Target, a DUF655 domain-containing protein: MMSGFIKKRFYYEEFAIILSYNIPQKFIKEKRQQLYFPRLKEVYSQAIGKDYYTLLEIVSDPTIVLQKGETVYIGKGSPKVKRVSARLIYDELSDDAKLFLDEALRRLVKENEKKFVDFFNNAGPLSPRAHALEMLPRIGKKTVEKILFERNIKFFESYEDIKKRAGISNLEDIIFERLKIEVTSKEKLNFYLFAKGVQNTIEERTSI

Starting binder, a nanobody: EVQLVESGGGLVQAGGSLRLSCVASGITISGDTLAWYRQPPGNERDWVATITGSSTYYADSVKGRFTVSRDNAKNTLYLQMNSLEPEDTATYYCWDLDDNIWGQGTLVTVSS

Co-folded model of the target and the binder:
């Protein structure tokens, strides 16, 4: 009904992939009150958001079991998630979550083809030193020139189209590697091409 | 509908100033990585300035003369252009990296 309108974006995730269920106490970030209510037991999990790659701490009732790799709705009225209790940085992930992260990211790269293809069609320079496309691993000025030449003839329609016309046989791996750099970097990067949720978390932690 | 609309272009004498606006609708630009580009007549589109988080970056040709900023309450990106030179004549575009959207452009003409 509101065709052509998009909700205002607030950088919060509606869906997340579970990276680890029922994490050890030492990884839980939500502050506890000085008074503890021992009859209340909540289960904490770690997840990655599907839209902005935000690393999240998620809380559920003990009767709810979340499976690693499961996509869950985390918005208002979620049947499985009581609340999102924290945004996390990579080092705060449990070992179990870190082990699964690569699989989750590769799945998101595969599932979000249109988003990444749109990036290739629209990306421009972002600094005196670099085009946004050059920030991808193993993409240098020669390859960027080929991408720009081909997209000026006709916008790319798919990963396969980019691979053929720009000569990039390992495209999905390149995107995955950049996304992993953005999600796992301890230091704030100068630019985040994809992981806005991670950028926002790190900037909040380092704000003065 | 999601769009970016540039305004504030026009004719100005060399040495003058202009402020360009890029107003977003259908999205919020708070926290976005945003950039200004310009396309001189008959030439390729050149990068001008970027704002990302708390950081700003400028092309060497405009550094010290141009300032990029944003007003989150007005959902607007600005480019303040001072000490304008005839070489600054171009159509100016804004781009939102996070939403992957370009504006349609505003023409700036700097006369000597």
């Amino acid at each position: 009904m509101m065709s052509g309108f998009i909700k205002k974006r607030f950088y919060y995730e509606e869906f997340a992939i579970i990276l680890s269920y029922n994490i050890p106490q030492k990884f839980i970030k939500e502050k506890r009150q000085q008074l503890y209510f021992p009859r209340l037991k909540e289960v904490y999990s770690q997840a990655i958001g599907k839209d902005y790659y935000t690393l999240l701490e998620i809380v559920s009732d003990p009767t709810i079991v979340l499976q690693k790799g499961e996509t869950v709705y985390i918005g208002k009225g979620s049947p499985k998630v009581k609340r999102v209790s924290a945004r996390l940085i990579y080092d705060e992930l449990s070992d179990d979550a870190k082990l699964f992260l690569d699989e989750a990211l590769r799945r998101l790269v595969k599932e979000n083809e249109k988003k990444f293809v749109d990036f290739f069609n629209n990306a421009g320079p972002l600094s005196p030193r670099a085009h946004a496309l050059e920030m991808l691993p193993r993409i240098g000025k020669k390859t960027v020139e080929k991408i720009l030449f081909e997209r000026n003839i006709k916008f790319f329609e798919s990963y396969e189209d980019i691979k053929k016309r720009a000569g990039i046989s390992n495209l999905e791996d390149i995107i995955f590697e950049r996304l992993k750099i953005e999600v796992t970097s301890k230091e704030k990067l100068n630019f985040y091409l994809f992981a806005k949720g991670v950028q926002n978390t790190i900037e909040e932690r380092t704000s003065i | 509908e999601v769009q970016l609309v540039e305004s504030g272009g026009g004719l100005v004498q060399a040495g003058g100033s202009l402020r360009l606006s890029c107003v977003a609708s259908g999205i919020t630009i708070s926290g976005d990585t945003l950039a200004w580009y310009r396309q001189p007549p008959g030439n390729e589109r050149d990068w001008v300035a970027t704002i990302t988080g708390s950081s700003t970056y400028y092309a060497d040709s405009v550094k010290g003369r141009f300032t990029v900023s944003r007003d989150n309450a007005k959902n607007t990106l600005y480019l303040q252009m001072n000490s304008l030179e005839p070489e600054d004549t171009a159509t100016y575009y804004c781009w939102d990296l996070d939403d992957n959207i370009w504006g349609q452009g505003t023409l700036v003409t700097v006369s000597s």

The nanobody sits against target loops around Leu126 and Phe191 and helical stretches bearing Asp118, Asn122, Lys196 and Gln199. It uses both its framework and its binding loops, CDR1, CDR2 and CDR3. Numbering runs sequentially along each chain rather than following an antibody scheme.

All structures and binding effects here are computed predictions, not measurements. Each variant makes substitutions in the best binder so far, the baseline, and is compared with it.

## Variant 1

Should alanine in place of Gly31 and glutamine in place of Gly53 weaken binding?

Result: Yes, predicted binding is far worse. Gly31's backbone hydrogen-bonds to target Lys196, and Gly53 grazes target Gln199 and Glu203. Added side chains might crowd this surface, but the variant finds no reliable pose to inspect.

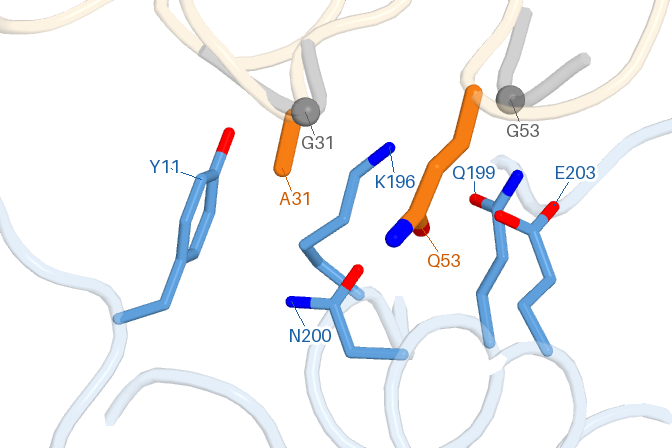
Ala31 and Gln53 laid onto the baseline pose near target Lys196, Gln199 and Glu203, with old side chains gray, new ones orange and target residues blue. Dashes in these pictures mark polar contacts in a single prediction; the text counts only contacts that most of the models share.

## Variant 2

How do aspartate in place of Gly31 and tyrosine in place of Asn100 affect recognition?

Result: Predicted recognition suffers greatly, leaving no dependable pose. Asn100 rests against target Asp118 and Asn122 and hydrogen-bonds to the Asp118 backbone, an arrangement that bulky tyrosine may not fit.

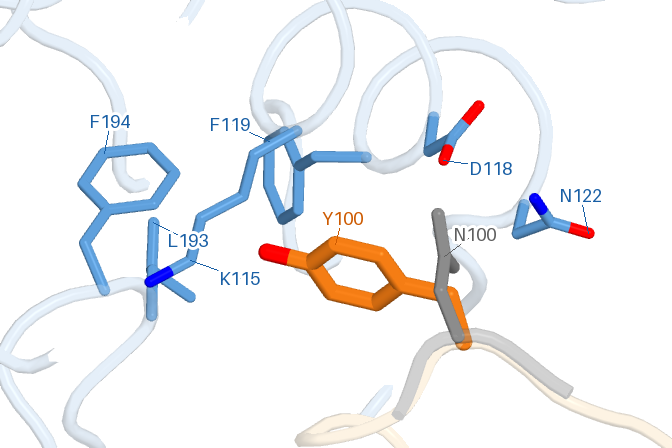
Tyr100 near target Asp118, Phe119 and Asn122.

## Variant 3

Is tyrosine in place of Gly26, with histidine in place of Gly53 and isoleucine in place of Tyr57, an improvement?

Result: No, it is predicted to be a large step backward, with placement uncertain. Both glycines only brush the target, whereas Tyr57 lies against target Phe191, an aromatic pairing isoleucine cannot reproduce.

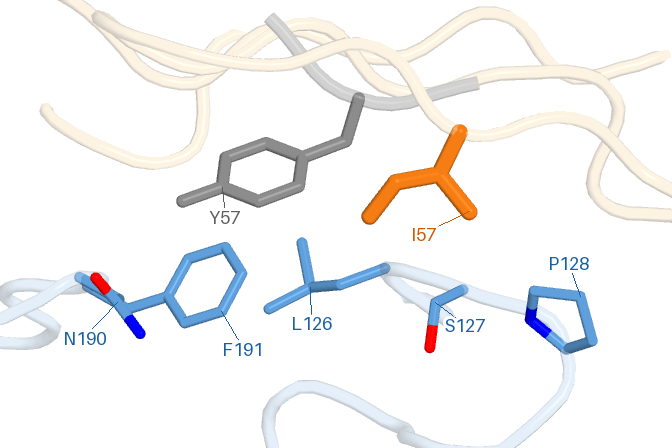
Ile57 near target Ser127 and Phe191.

## Variant 4

Should tyrosine in place of both Asp99 and Asn100 weaken binding?

Result: Yes, it should bind far worse, and no clear pose emerges. Asp99 has no lasting target contact to lose, so suspicion falls again on Tyr100, though it is never tested alone.

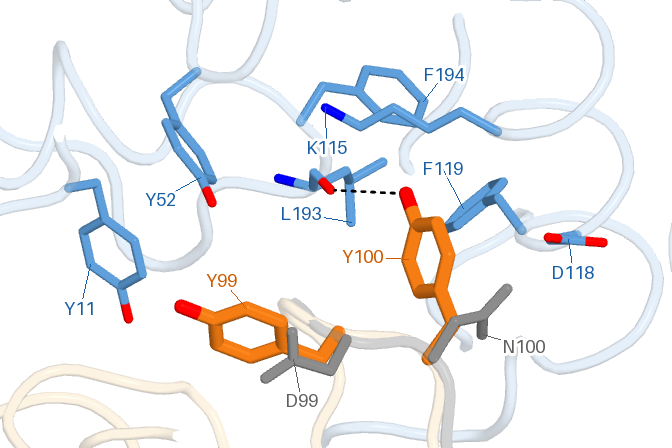
Tyr99 and Tyr100 near target Tyr52, Asp118 and Phe119.

## Variant 5

What do alanine in place of Tyr57 and asparagine in place of Asp99 do to recognition?

Result: Modelled recognition falls sharply, without a settled pose. Asn99 removes a charge with no steady target partner. Ala57 removes the ring against target Phe191, plausibly the greater loss.

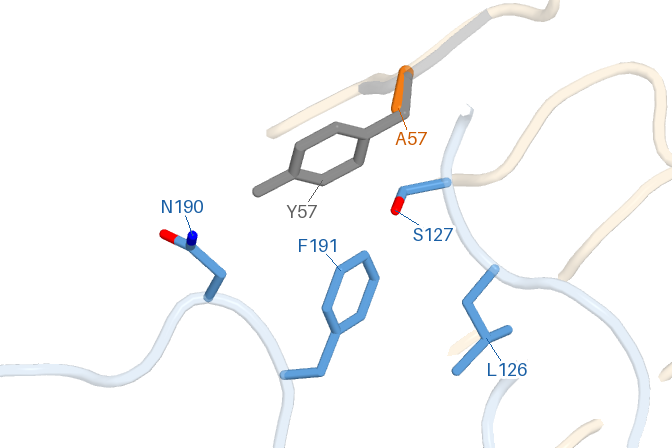
Ala57 laid onto the baseline pose near target Leu126 and Phe191.

## Variant 6

Does arginine in place of Gly31, with lysine in place of Leu97 and tyrosine in place of Asp98, improve on the baseline?

Result: No, expected binding is far worse and the pose unresolved. Leu97 nestles against target Leu126 and Leu193, greasy surroundings likely to disfavor charged lysine. Replacing Asp98 also removes a salt bridge to target Lys196.

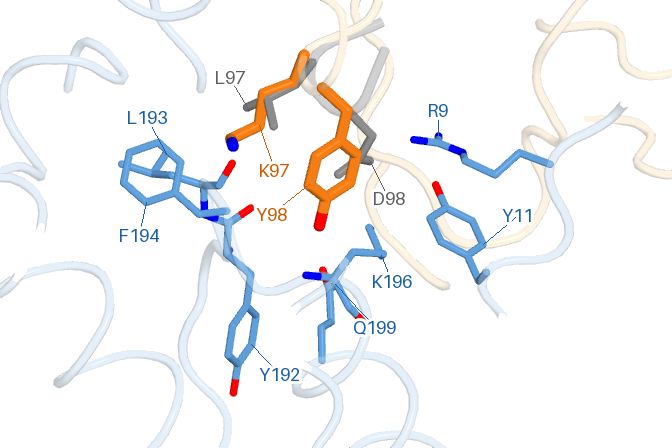
Lys97 and Tyr98 laid onto the baseline pose near target Leu193 and Lys196.

## Variant 7

Should glutamate in place of Thr28 and histidine in place of Asn100 weaken binding?

Result: No, it should bind better, and it becomes the baseline. Thr28 only skims target Arg9 and Phe10, whereas Glu28 lies against Arg9, whose charge complements its own, and forms a backbone hydrogen bond with target Lys8. His100 loses the hydrogen bond to target Asp118, but its compact ring touches Phe119 as well as Asp118 and Asn122. Either substitution, or both, could be responsible.

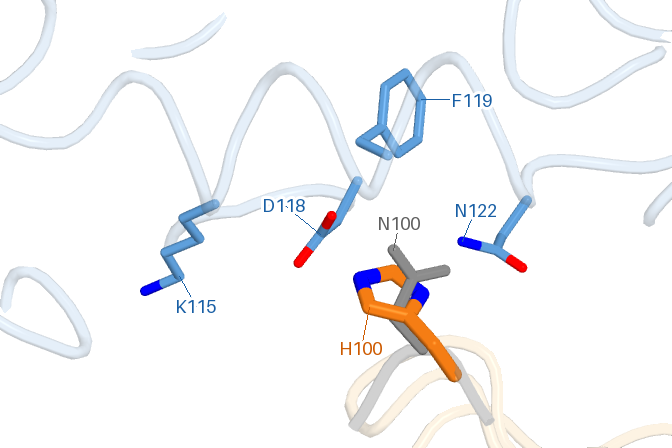
His100 near target Asp118, Phe119 and Asn122.

## Variant 8

How does recognition respond to tyrosine in place of Glu28, lysine in place of Asp98 and serine in place of His100?

Result: It is predicted to suffer badly, and no pose is trustworthy. Lys98 puts a positive charge where Asp98 pairs with target Lys196, inviting repulsion. The other substitutions remove the acid beside target Arg9 and the ring against target Phe119.

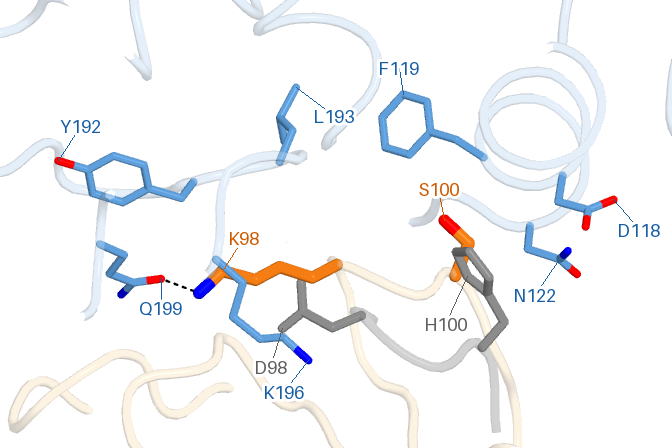
Lys98 and Ser100 near target Lys196, Asp118 and Phe119.

## Variant 9

Is serine in place of Gly31, with phenylalanine in place of Ser54, an improvement?

Result: No, it is a large predicted setback. Ser31 keeps the backbone hydrogen bond to target Lys196 but loses one that the baseline makes to target Tyr11. Phe54 gives up hydrogen bonds to target Lys188 and Glu203 and merely grazes Ser207, probably a poor trade.

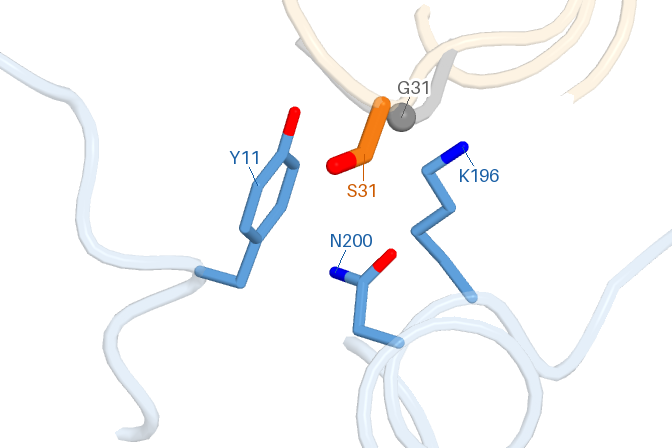
Ser31 near target Tyr11, Lys196 and Asn200.

## Variant 10

Should phenylalanine in place of Ser54 and tyrosine in place of Asp98 weaken binding?

Result: Yes, it should bind worse. The pose shifts, and Tyr98 hydrogen-bonds to target Gln199 and the Tyr192 backbone, while binder Asp32 takes over the salt bridge to target Lys196. Phe54 now leans on target Lys188 and Glu203 without hydrogen-bonding to them. That loss, along with hydrogen bonds lost in CDR1, may outweigh the gains.

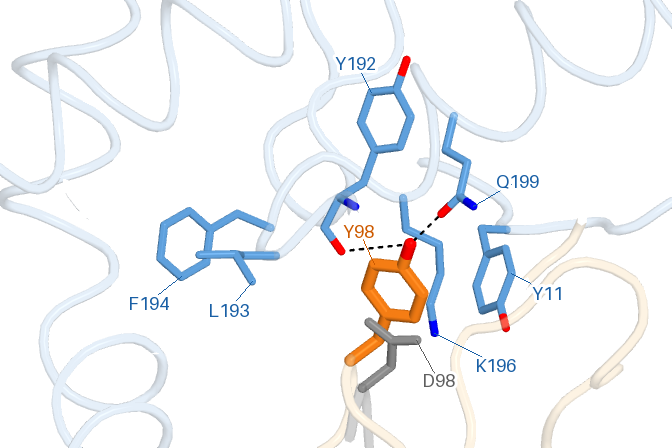
Tyr98 near target Tyr192, Lys196 and Gln199.

## Variant 11

What effect do arginine in place of Gly31 and tryptophan in place of Tyr57 have on recognition?

Result: Predicted recognition is essentially the same, and the baseline stays. Trp57 preserves contact with target Ser127 and Phe191 and adds Asn190, suggesting that another aromatic ring can serve here. Arg31 still hydrogen-bonds through its backbone to target Lys196, but now rests against target Tyr11 instead of hydrogen-bonding to it.

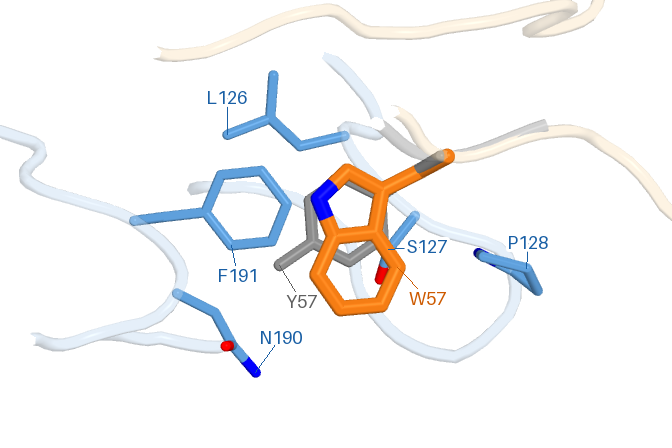
Trp57 near target Ser127, Asn190 and Phe191.

## Variant 12

Does alanine in place of Gly31, with glycine in place of Ser55, improve binding?

Result: No, computed binding is far worse, with no convincing pose. Gly31's backbone bonds to target Tyr11 and Lys196, while Ser55 hardly reaches target Lys188. These contacts do not explain so large an effect from such small changes.

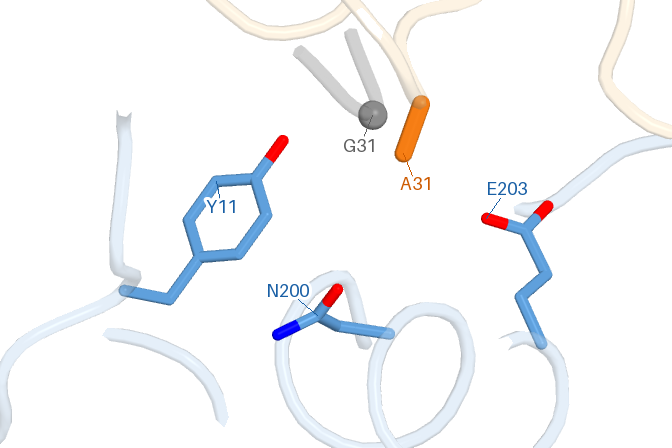
Ala31 near target Tyr11, Asn200 and Glu203.

## Variant 13

Should serine in place of Gly31, phenylalanine in place of Leu97 and tyrosine in place of Asp98 weaken binding?

Result: No, it should bind better, and all these substitutions enter the baseline. Leu97 touches only target Leu126, whereas the larger Phe97 fills a hydrophobic patch formed by Phe119, Leu126, Ala132 and Leu193. Tyr98 spreads over target Tyr192, Leu193, Phe194 and Lys196, hydrogen-bonding to Gln199 and the Tyr192 backbone.

The pose shifts, binder Asp32 inherits the salt bridge to target Lys196, and Ser31 moves to target Gln199, Asn200 and Glu203. Ser31 and Tyr98 each fare poorly alongside Phe54, so their value may depend on their partners. Phe97 is a plausible contributor but is not isolated.

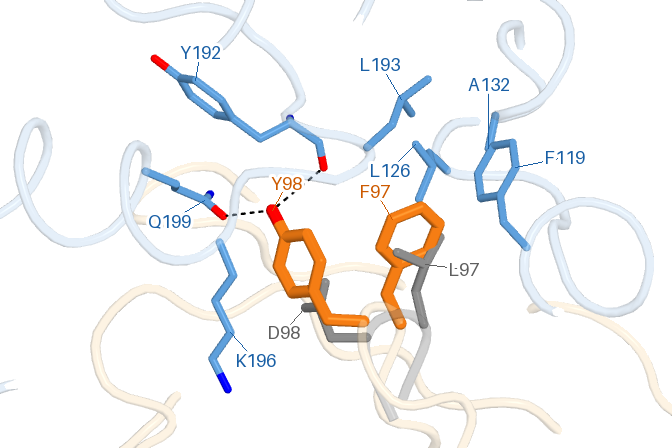
Phe97 and Tyr98 near target Phe119, Leu126, Leu193 and Lys196.

## Variant 14

How do glutamate in place of Ser31 and phenylalanine in place of Tyr58 affect recognition?

Result: Expected recognition drops steeply, and the pose becomes uncertain. Tyr58 only brushes target Pro128. Ser31 sits against target Glu203, which could repel an incoming glutamate.

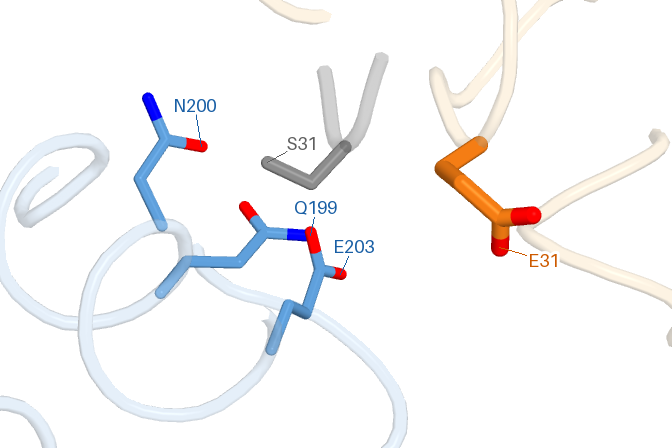
Glu31 near target Gln199, Asn200 and Glu203.

## Variant 15

Is leucine in place of Ile27, with arginine in place of Ser31 and proline in place of Thr52, an improvement?

Result: No, it is predicted to be far worse, with no stable placement. Ile27 makes no persistent contact, and Arg31 is tolerated in variant 11, albeit on an earlier baseline. Thr52 touches target Phe191 and hydrogen-bonds to Gln199, so proline, which lacks its hydroxyl and constrains the backbone, is a reasonable suspect.

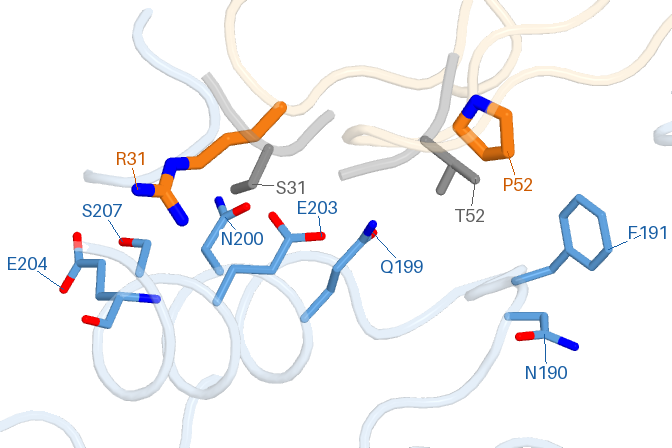
Arg31 and Pro52 near target Phe191, Gln199 and Glu203.

## Variant 16

Should glutamine in place of Tyr58 and serine in place of Tyr98 weaken binding?

Result: Yes, it should bind far worse, and no credible pose remains. Tyr58 is marginal to the interface, but serine is probably too short to replace Tyr98's broad contact with target Tyr192 through Lys196.

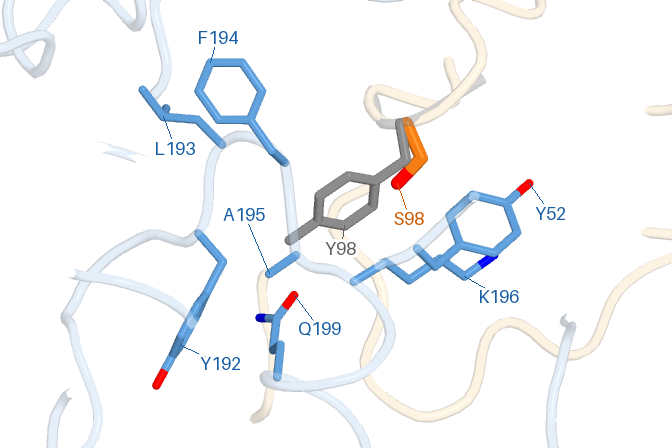
Ser98 laid onto the baseline pose near target Tyr192, Leu193 and Lys196.

## Variant 17

What do leucine in place of Tyr58 and histidine in place of Trp95 do to recognition?

Result: Predicted recognition improves, and both substitutions are kept. Leu58 grazes target Pro128 just as tyrosine does, while His95 gives up tryptophan's contact with target Asn122 and makes no steady replacement. The contacts do not account for the gain.

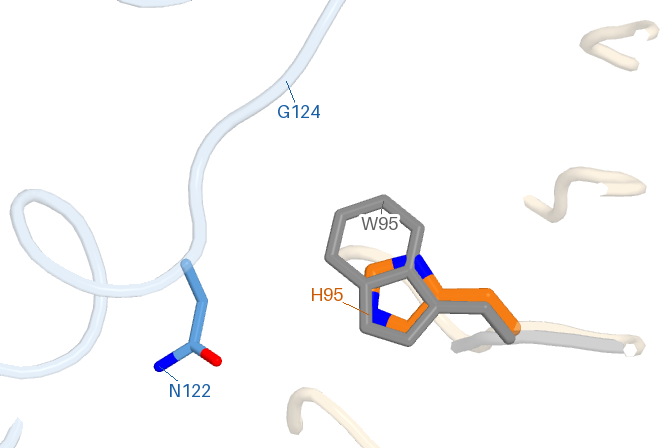
His95 near target Asn122 and Gly124.

## What this target wants

Variant 17 is the best design overall, carrying Glu28, Ser31, Leu58, His95, Phe97, Tyr98 and His100. It is predicted to bind far better than the starting nanobody, with a confidently modelled interface.

Final binder: EVQLVESGGGLVQAGGSLRLSCVASGIEISSDTLAWYRQPPGNERDWVATITGSSTYLADSVKGRFTVSRDNAKNTLYLQMNSLEPEDTATYYCHDFYDHIWGQGTLVTVSS

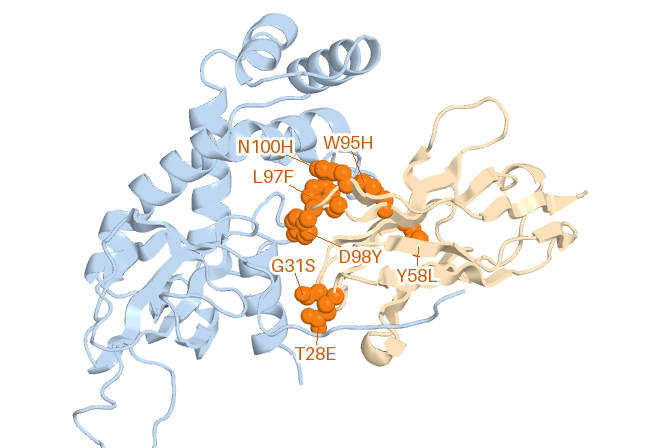
The final complex, with the target pale blue, the binder pale orange and side chains that differ from the start as orange spheres.

The predictions favor aromatic coverage of the target's hydrophobic loops. Binder Phe97 occupies the patch around target Leu126 and Leu193, Tyr98 combines packing and hydrogen bonding beside it, and a tyrosine, or perhaps tryptophan, at binder position 57 meets target Phe191. Framework Trp47, never varied, covers target Pro125 through Pro128.

Polar residues surround this core. Binder Asp32 and Asp60 pair with target Lys196 and Arg129, while binder Thr50 and Thr52 hydrogen-bond to the target's Leu126 backbone and Gln199. Binder Glu28 lies by target Lys8 and Tyr12, Ser31 by target Asn200, and His100 by target Asp118 and Asn122.

Since substitutions always come in groups, the warnings are inferences. On the binder, the predictions discourage lysine at 97 or 98, serine at 98, loss of the ring at 57, proline at 52, phenylalanine at 54, tyrosine at 100, and alanine or an acidic side chain at 31.